Antibody recognition of a TfoX N-terminal domain

A protein surface that mixes hydrocarbon with charge poses a double problem: a binder must cover the nonpolar patches without stranding polar groups away from water. The largely helical site on this TfoX N-terminal domain-containing protein from Micrococcus terreus was such a surface, and the binder was an antibody Fv. All structures and binding effects described here were predicted by computation, not measured in a laboratory.

Target sequence: MTTRADCPDSTGLRPSQAEYLLRTMIAGRTDVAGDVQEKTMFGQRAFMVRGALAVTIGTDGLLVRVDPDRSALLQGRPGAEPARMGQKSMGPSWIRVDTAVLDAEALADWLSEAIDYNDLLTLP

Starting Fv: VH: QVQLVQSGAEVKKPGASVKVSCKASGYTFSSYAYSWVRQAPGQGLEWMGWINTKLRLISYNQKLQGRVTMTTDTSTSTAYMELRSLRSDDTAVYYCARSIGLLDLFFAYWGQGTLVTVSS VL: DIVMTQSPDSLAVSLGERATINCKSSQSFPNNDEYPLPYTWYQQKPGQPPKLLIYWLSNRYSGVPDRFSGSGSGTDFTLTISSLQAEDVAVYYCQSSHGPTVTFGQGTKLEIK

Structure prediction before any mutation:
Amino acid sequence: MTTRADCPDSTGLRPSQAEYLLRTMIAGRTDVAGDVQEKTMFGQRAFMVRGALAVTIGTDGLLVRVDPDRSALLQGRPGAEPARMGQKSMGPSWIRVDTAVLDAEALADWLSEAIDYNDLLTLP
Amino acid sequence: QVQLVQSGAEVKKPGASVKVSCKASGYTFSSYAYSWVRQAPGQGLEWMGWINTKLRLISYNQKLQGRVTMTTDTSTSTAYMELRSLRSDDTAVYYCARSIGLLDLFFAYWGQGTLVTVSS
Amino acid sequence: DIVMTQSPDSLAVSLGERATINCKSSQSFPNNDEYPLPYTWYQQKPGQPPKLLIYWLSNRYSGVPDRFSGSGSGTDFTLTISSLQAEDVAVYYCQSSHGPTVTFGQGTKLEIK
């Protein structure tokens, strides 16, 4: 079966679709939109909010920076695993998510987790 | 079967406000982004903004200088656009449009348009 | 701010001949090797709302005849009508969706020569 060129909100997002949707979602978040900077980090597109990394997206999927106290709960979501750099764990704040199991709503939920934790890190 | 039906034409004086409605039918209202686009007589299309209520996302065209407010009412499946502090150059046909998907901005479905005339 | 520039502003083409409308974005999309560009084409006839023709650079929307095609790369993209029909007389608009911002080109009027 040949897939059409992708609709960004279809189930099973490719990393490039997720990147487009993340950019659109973050820009529509008036609480953070003025404080976002994009960078390329380790071949991934990183979204920095108020100087702190919130999410990255690339061929390895979505990397999400989350409240470490919520990590065990969040790792129960589809496609979520503790993030690793090589064989080494990056710690409880870092979750890698396979975009192939995400739709746009699930991606937005992950972004909200990242922004919630970013608020704790960056706001007075 | 997807339909967007807009409120009727309006005549306004400069300084007034106008609120245009866009009633959706034939699908689940809350899942999609709704965009507002206007077209002055004999001119091209100008994007005004979009809203996705389910995802709590909103974006406005900065050229409108904060004069526009977009809202939805999910209980009536209706999107609204309010433009305040009207000027004569706000005379246009105002369209609502719905995306193909949840957050794409490819407008497959359009309302019939609402003429707003602003004159002294 | 993103500017979308169409060329030509108007075009007259004989029935059955190829019509080509170009659009240029003032800004590129960063590092998007894996997906088509979010460029769109609309057709608008007098007294009607626009109709979606092409989305994601080259995908024809449902019901759009296969004589319509989109192509391009980077900041430059094209709508092609391979064999012009009488019902194709309209104004055509390009669009980009660059982040949260939607921008339309100024329009191209297509007529029968």

Residues are numbered sequentially along each chain, not by an antibody convention. Each mutant was made from the best design so far, called the reference. The first reference was the starting Fv, which could not be placed reliably on the target.

Mutant 1. Heavy-chain K54R in CDR-H2 exchanged one base for another, while light-chain P100Y in CDR-L3 replaced a rigid ring with a large aromatic. Neither original residue had known contacts. The pair was predicted to underperform the reference. The pose remained uncertain, leaving no way to assign the loss to either swap.

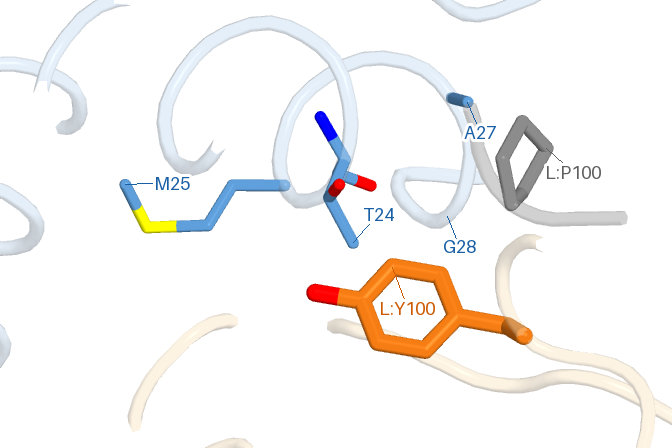
Light-chain P100Y near target T24, M25, A27 and G28, with the old side chain gray, the new one orange and target residues blue. Throughout, dashed lines are the polar contacts of just the one model drawn; only those that persist from model to model count as bonds in the text.

Mutant 2. Heavy-chain S30T added a methyl group to a CDR-H1 serine with no established partner. Predicted binding came out about equal to that of the reference. The threonine made no steady target contact, which probably explained the indifference.

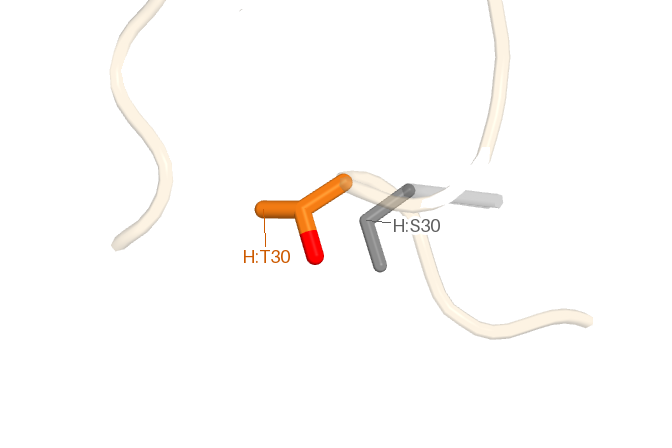
Heavy-chain S30T, with no target residue close enough to be drawn.

Mutant 3. Heavy-chain D104N in CDR-H3 and light-chain E34V in CDR-L1 removed two negative charges whose surroundings were still undefined. With both in place, the reference was expected to be outperformed, and the swaps were kept. Heavy-chain N104 had no lasting target contact, and light-chain V34 only grazed target S16. Shedding charge may have eased association, but neither swap was tested alone.

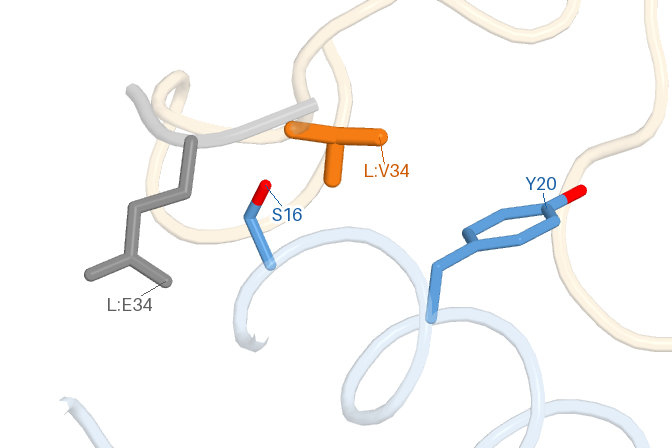
Light-chain E34V beside target S16 and Y20, with the two designs superimposed.

Mutant 4. Light-chain G99Y put an aromatic ring on a CDR-L3 glycine that had brushed target Y20 and T24. Its computed binding was judged worse than that of the reference. No dependable pose survived, plausibly because the loop ran too close to the target helix to admit so large a side chain.

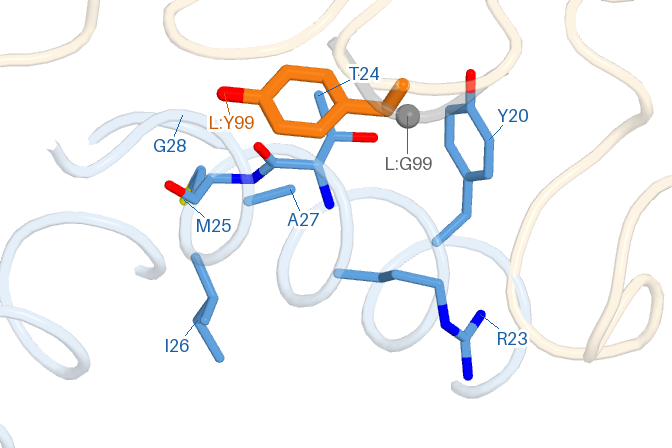
Light-chain G99Y near target Y20, R23, T24 and A27, with the two designs superimposed.

Mutant 5. Heavy-chain L103V shortened a CDR-H3 leucine that had rested against target L21, T24 and M25. The mutant was predicted to match the reference and was not retained. Valine reached only M25, suggesting that a compact nonpolar contact there was sufficient.

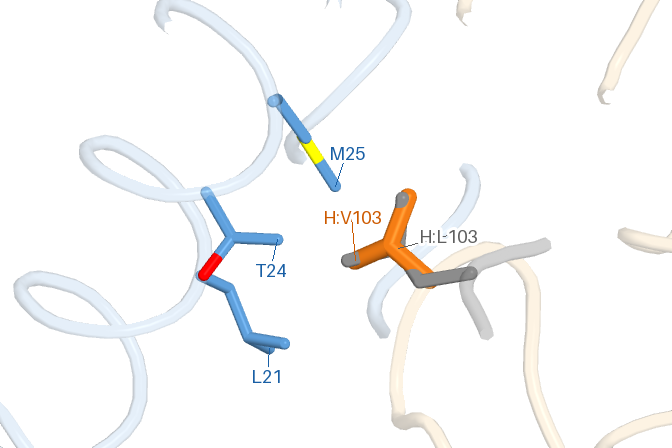
Heavy-chain L103V with target L21, T24 and M25.

Mutant 6. Heavy-chain L55Y exchanged a CDR-H2 leucine, in contact with target A108, for tyrosine. Modelled binding came out far stronger, and this became the reference. The tyrosine lay against target E105, A108 and D109 and hydrogen-bonded to both acids. It probably suited this helix because its ring could cover the alanine while its hydroxyl served the carboxylates. The pose also shifted: heavy-chain S31 gained a hydrogen bond to target E105, and light-chain Y61 met target P8. Heavy-chain R56 and I58 let go of target T30, as heavy-chain L103 did of target L21.

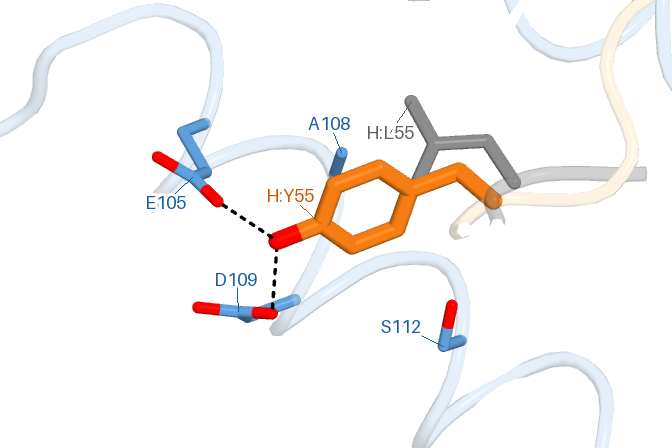
Heavy-chain L55Y with target E105, A108, D109 and S112.

Mutant 7. Heavy-chain L102E introduced an acid where a CDR-H3 leucine had leaned on target A104 and E105. The prediction left the reference as much the better binder. The mutant could not be positioned with confidence. The swap had probably sacrificed nonpolar packing while bringing like charges together.

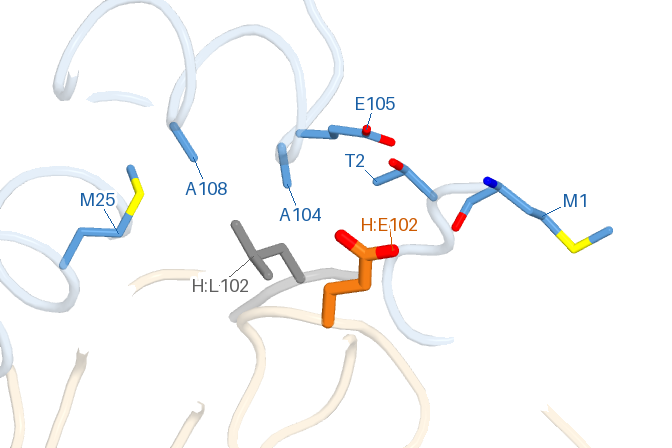
Heavy-chain L102E near target M25, A104, E105 and A108.

Mutant 8. Light-chain G99S gave a small polar side chain to the glycine, whose backbone by then hydrogen-bonded to target T24. Its predicted binding was judged better, and the swap was carried forward. Serine nestled against target R23 and T24, hydrogen-bonding to both the backbone and side chain of T24. It apparently fitted a space too tight for tyrosine.

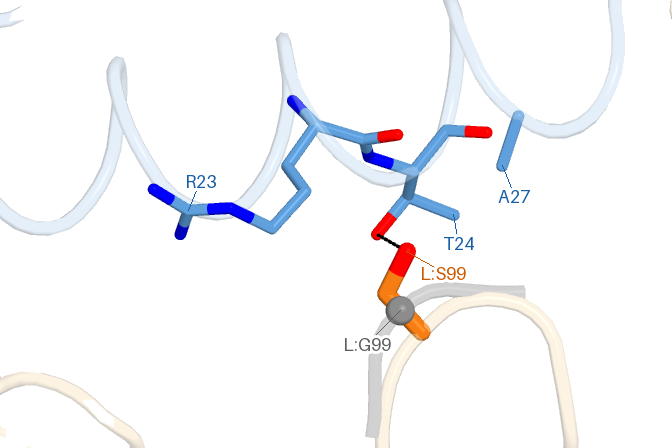
Light-chain G99S with target R23, T24 and A27.

Mutant 9. Heavy-chain L102E was tried in the updated reference, where the leucine still contacted target A104 and E105. It was predicted to underperform by a wide margin. This time a shifted pose emerged, with the backbone of heavy-chain E102 hydrogen-bonded to target D9 and light-chain Y55 against target A5. Heavy-chain S31 and Y55 lost their hydrogen bonds to target E105, and heavy-chain W50 left target G28. The new contacts seemed poor compensation for the disrupted acidic patch.

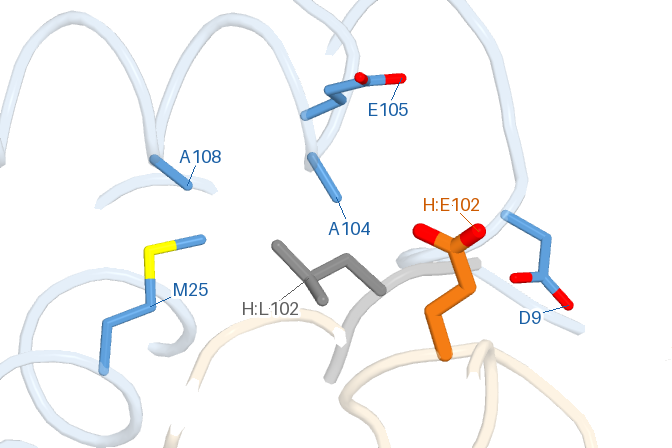
Heavy-chain L102E with target D9, M25, A104, E105 and A108.

Mutant 10. Light-chain H98L replaced a CDR-L3 histidine that had no persistent target contact. Computed binding came out far weaker than for the reference. Leucine just reached target Y20, while heavy-chain I100 and light-chain Y61 lost touch with target P8. These changes hardly explained so large a penalty, though the histidine may have supported the loop's shape.

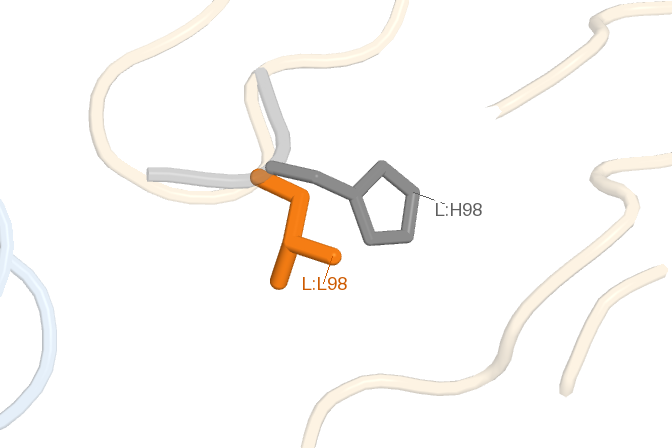
Light-chain H98L, with no target residue near enough to be shown.

Mutant 11. Heavy-chain L103W enlarged the leucine that sat on target T24 and M25. Given this swap, the reference was expected to remain the better binder by far. No reliable pose was found. Since valine had been tolerated earlier, the likely difficulty was the bulk of the indole.

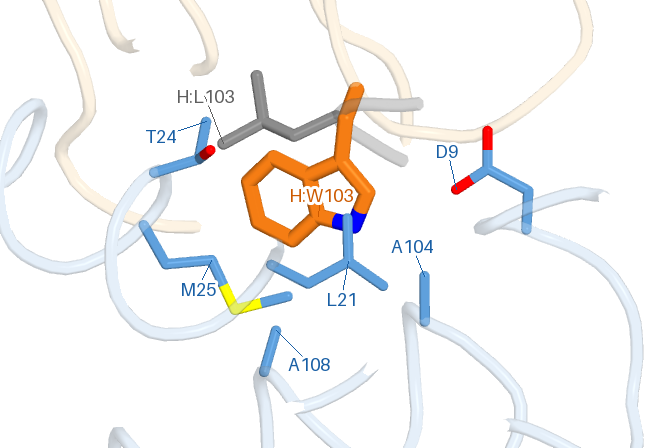
Heavy-chain L103W near target L21, T24, M25, A104 and A108.

Mutant 12. Light-chain P36R placed a flexible base where a CDR-L1 proline had touched target R14 and Q17. Its modelled binding was judged equivalent, and the reference stood. The arginine lay near the like charge of target R14, while light-chain W56 and Y61 lost contact with target Y20 and P8, respectively. The contacts did not explain why this cost so little.

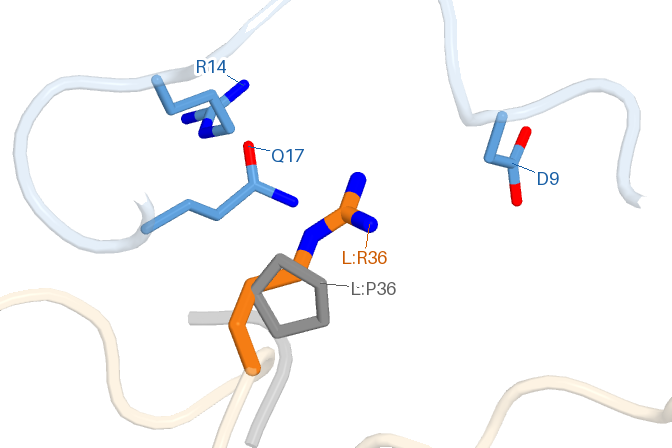
Light-chain P36R with target D9, R14 and Q17.

Mutant 13. Heavy-chain L102N substituted a neutral amide for the leucine against target A104 and E105. It was predicted to fall far short of the reference, and its pose was indeterminate. Charge repulsion therefore could not be the whole story at this position: both polar replacements had probably forfeited the leucine's nonpolar packing.

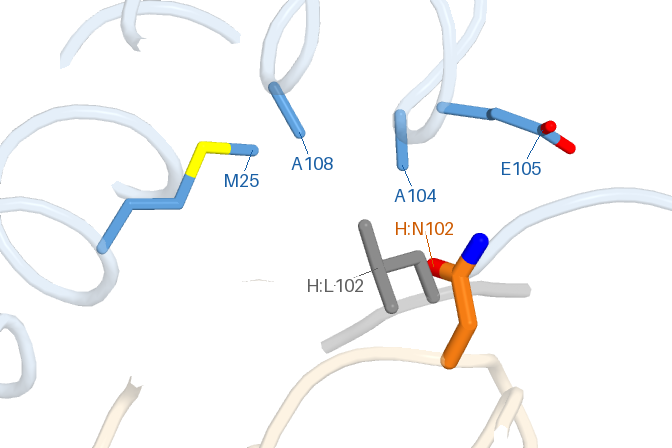
Heavy-chain L102N near target M25, A104, E105 and A108.

Mutant 14. Light-chain D33G removed a CDR-L1 acid that had skimmed target S16, and light-chain S62W enlarged a CDR-L2 serine with no regular target partner. Predicted binding came out weaker than for the reference. The glycine made no stable contact and the tryptophan lay against target R4, but light-chain P36 left target Q17 and light-chain Y61 left target P8. Either swap might have unsettled this part of the interface.

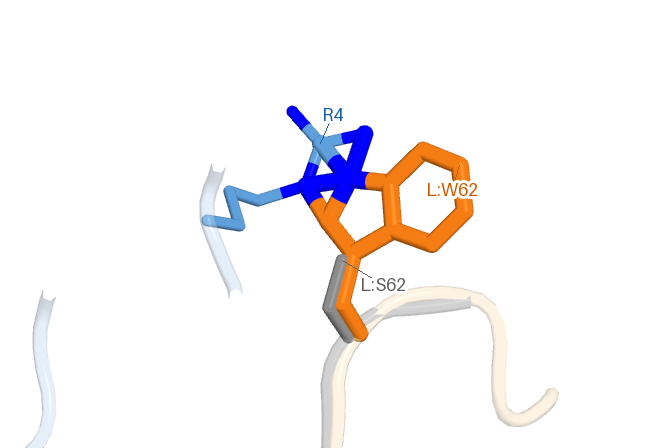
Light-chain S62W beside target R4, with the two designs superimposed.

Mutant 15. Light-chain P100G removed the CDR-L3 proline ring that had rested on target A27. The mutant was expected to outperform the reference, and it was adopted. Glycine only grazed target T24, but light-chain F29 came to lie against target Y20. Light-chain S97 and S99 lost hydrogen bonds to target Y20 and T24, respectively, and light-chain Y61 left target P8. A freer loop may have settled more comfortably, although the contacts alone did not account for the gain.

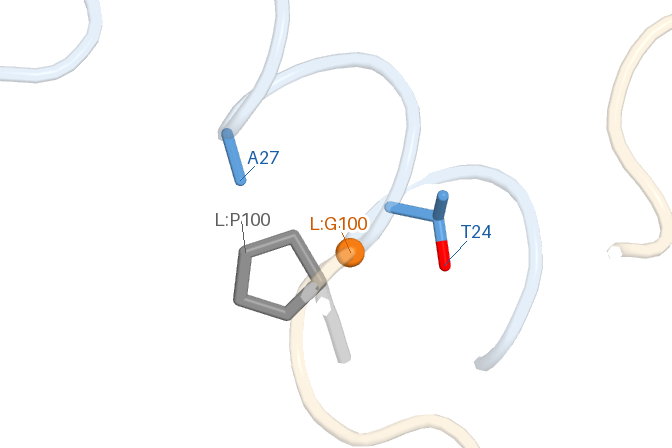
Light-chain P100G with target T24 and A27.

The best design thus carried heavy-chain L55Y and D104N with light-chain E34V, G99S and P100G. It had a confidently modelled interface and was predicted to bind far better than the starting Fv.

Final Fv: VH: QVQLVQSGAEVKKPGASVKVSCKASGYTFSSYAYSWVRQAPGQGLEWMGWINTKYRLISYNQKLQGRVTMTTDTSTSTAYMELRSLRSDDTAVYYCARSIGLLNLFFAYWGQGTLVTVSS VL: DIVMTQSPDSLAVSLGERATINCKSSQSFPNNDVYPLPYTWYQQKPGQPPKLLIYWLSNRYSGVPDRFSGSGSGTDFTLTISSLQAEDVAVYYCQSSHSGTVTFGQGTKLEIK

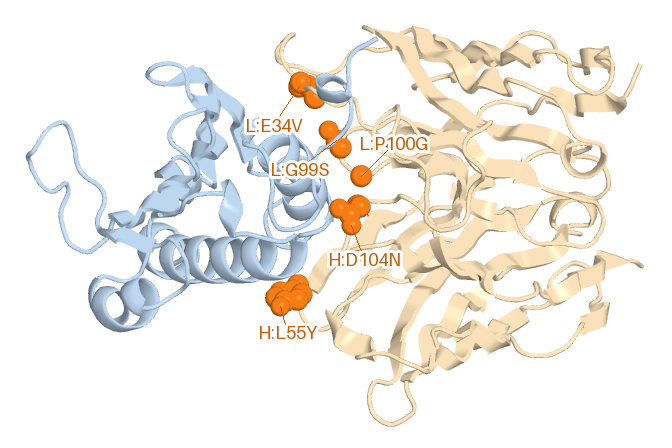
The final complex, with the target pale blue, the binder pale orange and side chains that differ from the start as orange spheres.

The predictions favored meeting the target's acidic patch with hydrogen-bond donors and nonpolar cover together. Heavy-chain Y55 supplied both at target E105, A108 and D109, while heavy-chain S31 hydrogen-bonded to E105 and heavy-chain K54 formed a salt bridge with it. Moderately sized aliphatic side chains suited the neighboring surface: leucine at heavy-chain 102 against target A104 and E105, and leucine or valine at heavy-chain 103 against target M25. Heavy-chain W50 and L57 extended this cover over target T24, M25, G28 and R29.

On the light chain, the rings of F29, P36, P38 and W56 covered target R14, Q17 and Y20, although P36 proved replaceable by arginine. Near target R23 and T24, the predictions preferred small residues, serine at light-chain 99 and glycine at 100. They disfavored polar replacements at heavy-chain 102, large aromatics at heavy-chain 103 or light-chain 99, and leucine in place of light-chain H98.